The target is a bacterial DUF4390 domain-containing protein.

Target sequence: MASLCQVRSSYGQEAQISDFTVTNSEKHLLLYLTVTDWFTADMEAAIHNGIPITFAFAIDLYAKRSNWPDKKITAHEFNHVMEYDSLKKEYHIHRNEKGDSRVTSSLDDARKLMSEINGFKVLPLDELDPQVSYTIRAKAKLARKTMPRYFHYLVPFSSPWDFETKWHNLTLRLTL

Starting minibinder sequence: MPPLARLDLDENGVLELFRFEENLLFEFVSAKGKKYLFFVSGPNTERAFKRIVKYVAEIIEDEKQ

Predicted structure:
Amino acid sequence: MASLCQVRSSYGQEAQISDFTVTNSEKHLLLYLTVTDWFTADMEAAIHNGIPITFAFAIDLYAKRSNWPDKKITAHEFNHVMEYDSLKKEYHIHRNEKGDSRVTSSLDDARKLMSEINGFKVLPLDELDPQVSYTIRAKAKLARKTMPRYFHYLVPFSSPWDFETKWHNLTLRLTL
Amino acid sequence: MPPLARLDLDENGVLELFRFEENLLFEFVSAKGKKYLFFVSGPNTERAFKRIVKYVAEIIEDEKQ
């Protein structure tokens, strides 16, 4: 009996990026998104058995050019890591783009912190031409990893992952 | 291009909705004349709308300082 059919049919392909929003502050282009449909029963069992969960995010920005291929302007990669401390009954979420670690006893709060990008500074507005159209895209990958705790935020986006979203694309221009 | 919807917030500014490149664009022009753009794509845009409302409210509050 091949176990591969059982594993592959149940993972990775249901997760998606939603609530995709790009806005400006006074100085930066900001990105917001949520990853949905990632927290399966298998993921819940893994976290409660002490196996950390890692999200990896990739964010790319391209400038559109009428007579040339799109130009990559900036690219970012960063991770969110969730762990459960069964002695304290607490979830720990490390977000390396924020440089923070959050602690909560609420699974719902932990899931929100893991799955959201909130106000990520893509780049300064003064590096954008208001008359140029840009494409921003994002992808998320997720894995259960059994490695020493602090190494999880070092996992490269290109490494093997349990599942991934599709690239989500959005076109923007600062002057209508 | 005419907006799909317009919300006049009187002395606090104007929020307008446009379609841009198959997606939604909200434009808030504050009382001080500053423009804020929100490019939104689906699926499931409810959290995005709540976020925009909160962000606009914060701008309005900050400008009253």

All structures and mutation effects described here are inferred by computation, not measured.

What does F39Y/R47K do to the predicted strength of the complex? It weakens it. In the binder's fourth strand, Y39 keeps the phenylalanine's backbone pairing with target V22 and its packing against L170 and L172, adding a hydrogen bond to the R173 backbone. In the helix, K47 retains the salt bridge to target E116 but loses the hydrogen bond to T34. A hydroxyl may be unwelcome beside the leucines, though either mutation could be responsible. The starting design remains the baseline.

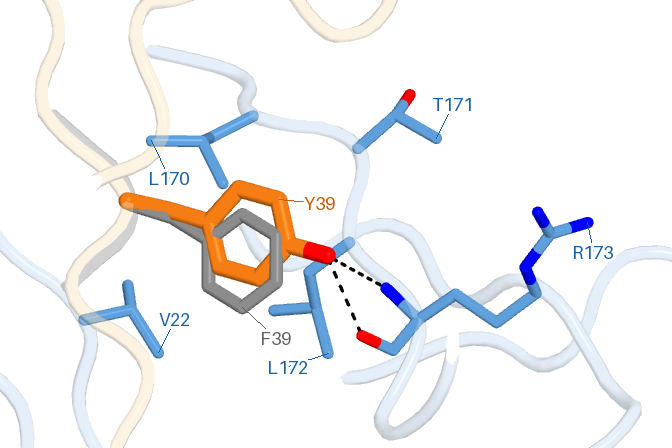
F39Y is shown with target V22 and L170 to R173, the old side chain gray, the new one orange and the target blue. These views use one predicted model apiece and draw its polar contacts as dashes; the text follows the consensus of the predictions, so the two can differ.

How does F39V/V40A/E46D change predicted binding? It erodes it severely. Binder V39 still reaches target L170 but no longer L172, suggesting that valine is too small for this hydrophobic patch. Neighboring position 40 only grazes the target before and after, while shortening helix residue 46 removes a faint contact with target D19.

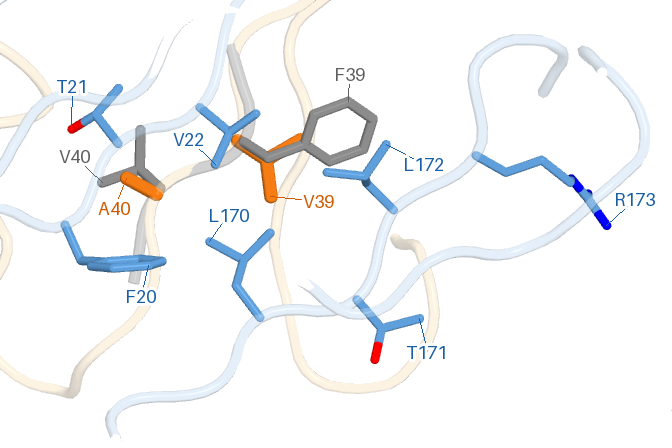
F39V and V40A are shown with target F20 to V22 and L170 to R173.

Would the E21T/L25I/F38H variant be expected to bind less well than the baseline? Yes, much less well. Binder loop residue 21 loses target T171, while I25, in the third strand, preserves packing on target L176. In the fourth strand, H38 still rests against target T23 and adds a hydrogen bond. Binder F20 also loses target L172, R173 and L176, so lost packing may outweigh the new polar contact.

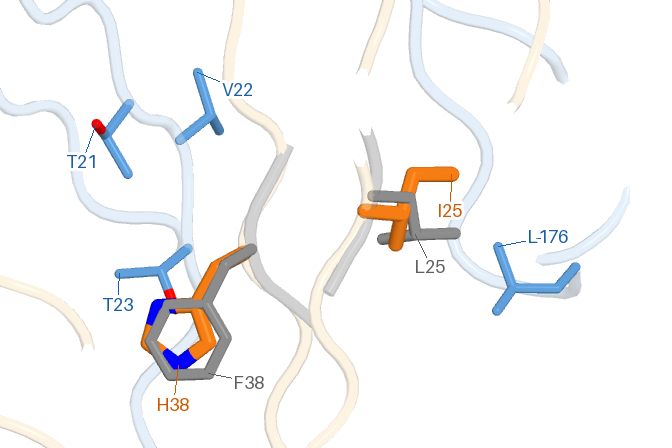
F38H and L25I are shown with target T21, V22, T23 and L176.

Will R19S/T45S let the binder engage the target more strongly? Yes, according to the prediction. Binder position 19, in the second strand, has no lasting contact as either residue. In the loop before the helix, T45 only brushes target D19, whereas S45 hydrogen-bonds to it through both backbone and side chain. A small hydroxyl suits an aspartate and plausibly explains the gain, although it is not tested alone. This variant becomes the baseline.

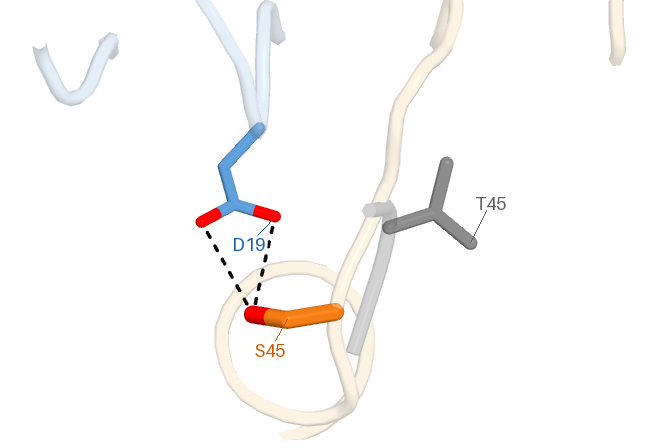
T45S is shown with target D19.

Does F20Y/R51I at least match the baseline's predicted binding? No, it falls short. In the binder's second strand, F20 lies against target T171, L172 and R173; tyrosine instead touches L176 and hydrogen-bonds to the R173 backbone. Helix residue I51 keeps the arginine's packing on target Y32 but cannot supply its hydrogen bond to the D19 backbone. Either trade could account for the decline.

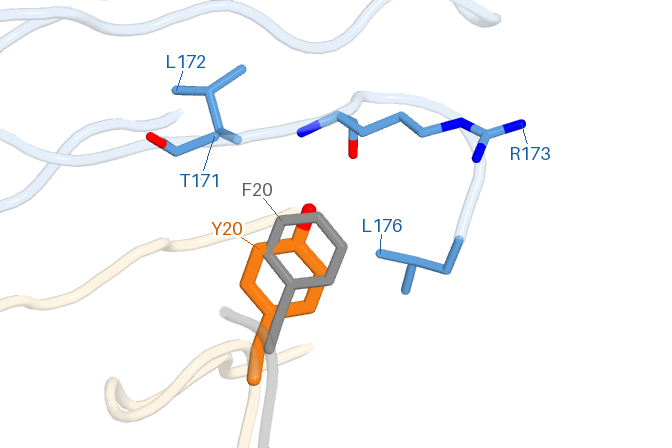
F20Y is shown with target T171, L172, R173 and L176.

Is predicted binding stronger or weaker with N44L/R47K? Neither, it is about equal. Binder loop residue 44 goes from grazing the target to making no stable contact. K47 loses the salt bridge to target D19 but keeps the one to E116, along with the T34 hydrogen bond. Lysine seems an adequate substitute in this setting, and the baseline is unchanged.

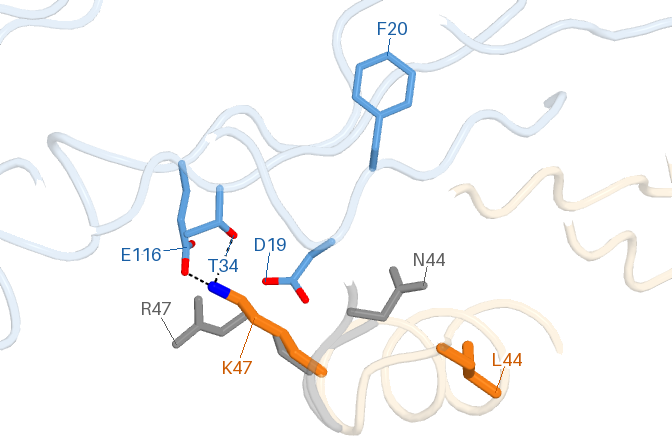
R47K and N44L are shown with target D19, F20, T34 and E116.

What does E21R/L25K/F39Y do to the modelled complex? It weakens it. Binder R21 still touches target T171, but K25 gives up the leucine's packing on L176, a nonpolar partner ill suited to a charged side chain. Binder Y39 again bonds to the target R173 backbone. Both variants containing this tyrosine fare worse, which casts suspicion on it without isolating its effect.

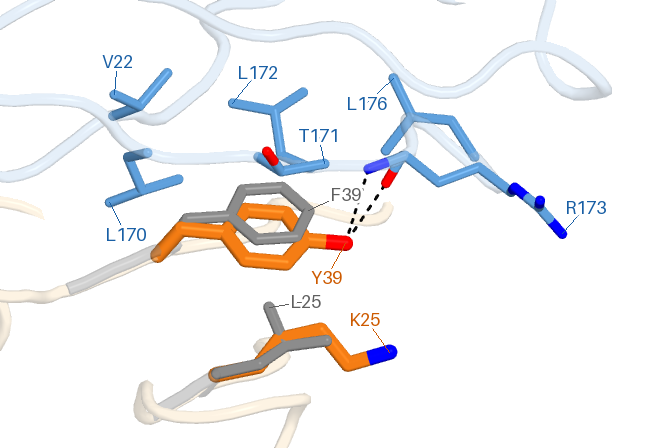
F39Y and L25K are shown with target V22, L170 to R173 and L176.

How does A48V/R51I/Y55I affect predicted binding? It boosts it. All three sit in the binder's helix. V48 packs on target D19 as alanine does. Positions 51 and 55 surrender hydrogen bonds to the backbones of target D19 and N24, and both isoleucines now lie against Y32, whose ring suits nonpolar partners. Binder L37 also gains backbone pairing with target N24. Since R51I also appears in a weaker variant, the benefit probably depends on the combination. This variant becomes the baseline.

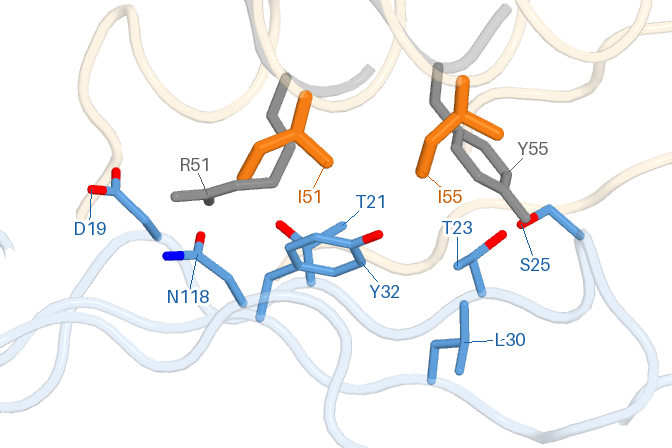
Y55I and R51I are shown with target D19, T21, T23, S25, L30, Y32 and N118.

Would S45A/R47P/I55L be expected to bind less well than this baseline? Yes, far less well. Binder A45 loses both hydrogen bonds to target D19. P47 abandons the arginine's network, which by now includes target T34, E116, N118 and the backbones of L33 and I117. Proline also lacks a backbone NH and may distort the helix. Binder L55 still packs on target Y32, making the other two mutations the likelier causes.

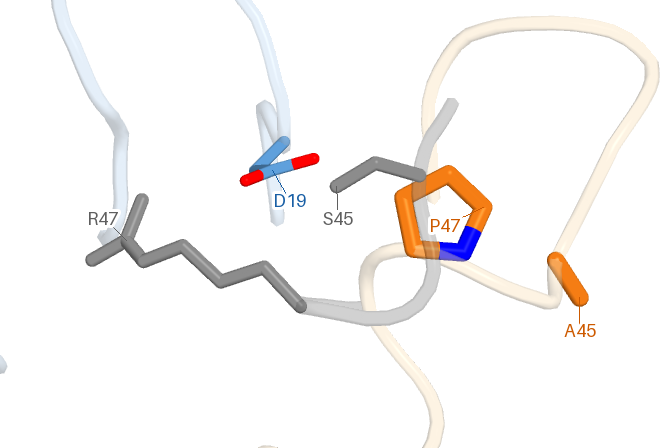
R47P and S45A are shown with target D19, the old binder superimposed on the new pose.

Will Y36T/G42T/I55L strengthen the predicted interaction? No, it stays about as strong. Binder T36, in the fourth strand, keeps contact with target S25. Loop residue 42 swaps a faint touch on target H168 for a hydrogen bond to the D19 backbone, while neighboring P43 loses its own. Binder L55 maintains packing on target Y32, so either branched side chain appears workable there. The baseline stays.

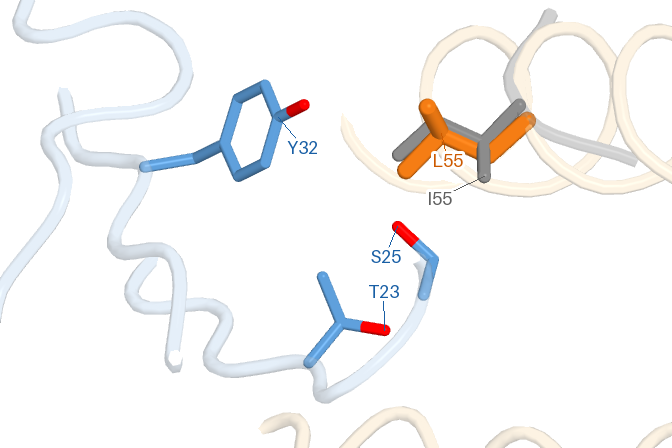
I55L is shown with target T23, S25 and Y32.

Does S41N/S45M hold up to the baseline in predicted binding? No, it falls far short. At the end of the binder's fourth strand, N41 keeps the serine's contacts with target F20, H168 and L170 and adds a bond to the N169 backbone. M45, bulky and without a hydroxyl, loses target D19. Backbone pairing also breaks at binder L37 and P43. This is further indirect support for serine at 45.

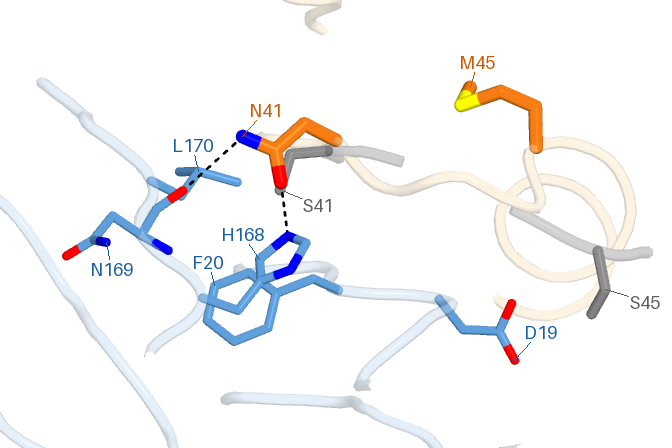
S41N and S45M are shown with target D19, F20 and H168 to L170.

Is K35R/R47Q/I59V predicted to be stronger or weaker? Neither, it is about equal. In the binder's fourth strand, position 35 goes from brushing target N24 to hydrogen-bonding with it and the L174 backbone. Helix residue 59 loses a marginal contact with target S25. Q47 drops the arginine's entire network and simply rests on target D19. Either R35 compensates or that network matters less than it appears. The baseline is retained.

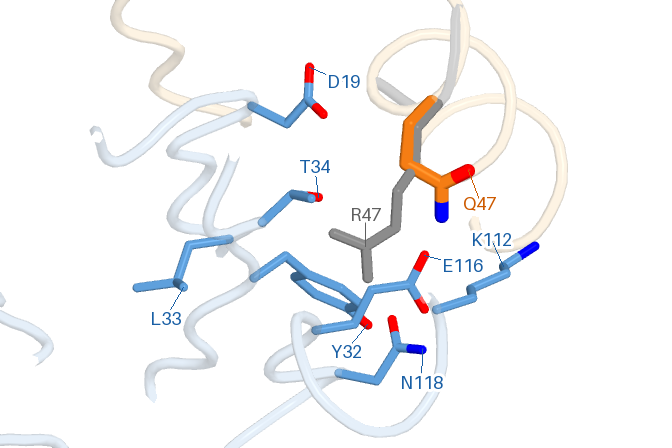
R47Q is shown with target D19, Y32 to T34, K112, E116 and N118.

What does L37M/V40N do to predicted binding strength? It lowers it. Both lie in the binder's fourth strand. M37 still packs on target L174 and L176 and adds T175, but loses backbone pairing with N24. N40 replaces packing on target T21 with hydrogen bonds to T21 and the F20 backbone. Asparagine favors strands less than valine does, and its new bonds may not repay the cost of shedding water.

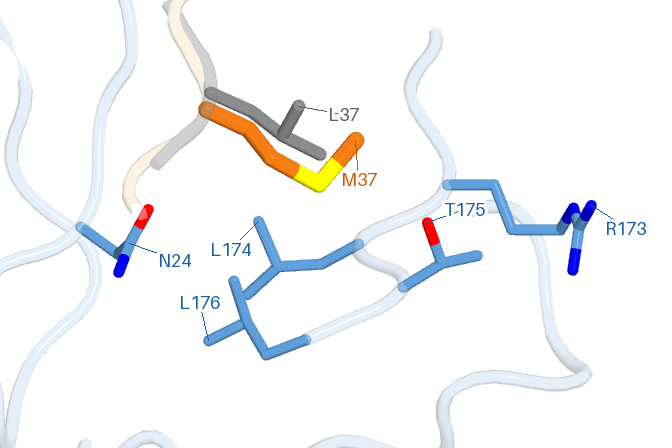
L37M is shown with target N24 and R173 to L176.

How does F38Y/I51L change predicted binding? It erodes it sharply. Binder strand residue 38 still packs on target T23, and helix residue 51 on Y32, although binder R47 loses its bonds to the target L33 and I117 backbones. These contacts do not explain so large a drop.

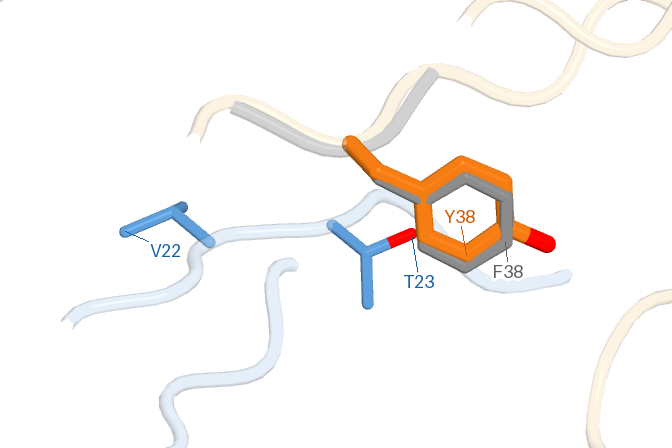
F38Y is shown with target V22 and T23.

Would P43M/R47A/I55V be expected to bind less well than the baseline? Yes, less well. Binder loop residue M43 keeps its backbone bond to target D19 but loses the proline's packing on S18. A47 forfeits the polar network, and V55 scarcely reaches target Y32. Since glutamine at 47 is tolerated in another variant without that network, the lost packing may matter too.

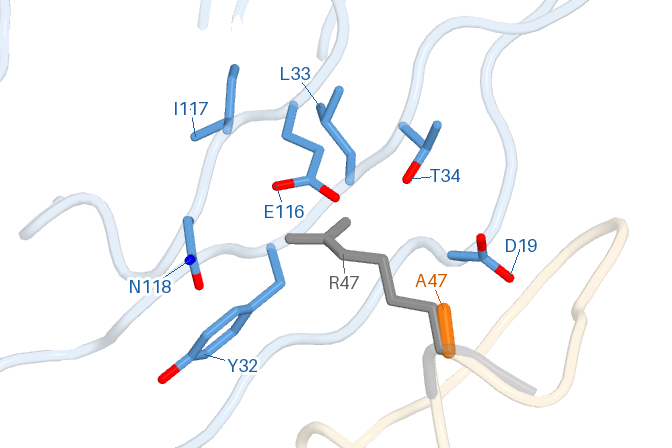
R47A is shown with target D19, Y32 to T34 and E116 to N118.

The best design carries R19S/T45S/A48V/R51I/Y55I and is predicted to bind far better than the start.

Final sequence: MPPLARLDLDENGVLELFSFEENLLFEFVSAKGKKYLFFVSGPNSERVFKIIVKIVAEIIEDEKQ

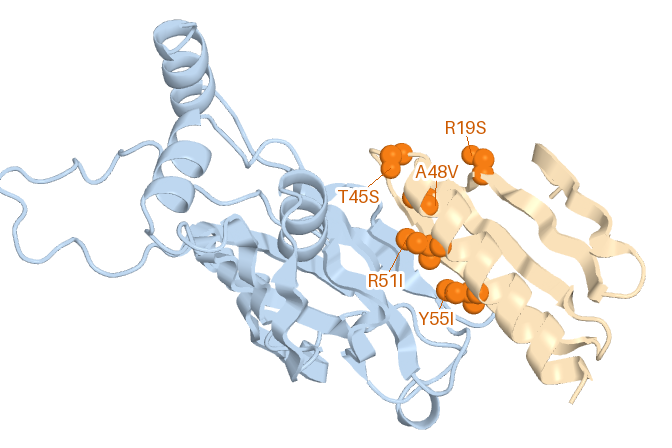
The final complex is shown with the target pale blue, the binder pale orange and the mutated side chains as orange spheres.

The predictions favor a binder whose fourth strand pairs with the target's backbone from F20 to N24 and presents mostly nonpolar side chains. Binder F39 covers target L170 and L172, L37 meets L174 and L176, and F38 and V40 rest on T23 and T21. Binder L25 adds packing on target L176.

In the following loop, they favor a serine at binder 45 bonding to target D19, with S41 and P43 retained. Along the helix, they favor V48 together with isoleucines at 51 and 55 against target Y32, with leucine apparently tolerated at 55. Binder R47 reaches target E116 and its neighbors, though variants with lysine or glutamine there can do as well.

Variants fare worse when they shrink binder F39, put tyrosine or histidine in place of the interface phenylalanines, remove the hydroxyl at 45, or place proline or alanine at 47. Every variant combines mutations, so these preferences are inferences, but extra hydrogen bonds repeatedly fail to improve predicted binding when packing or backbone pairing is lost.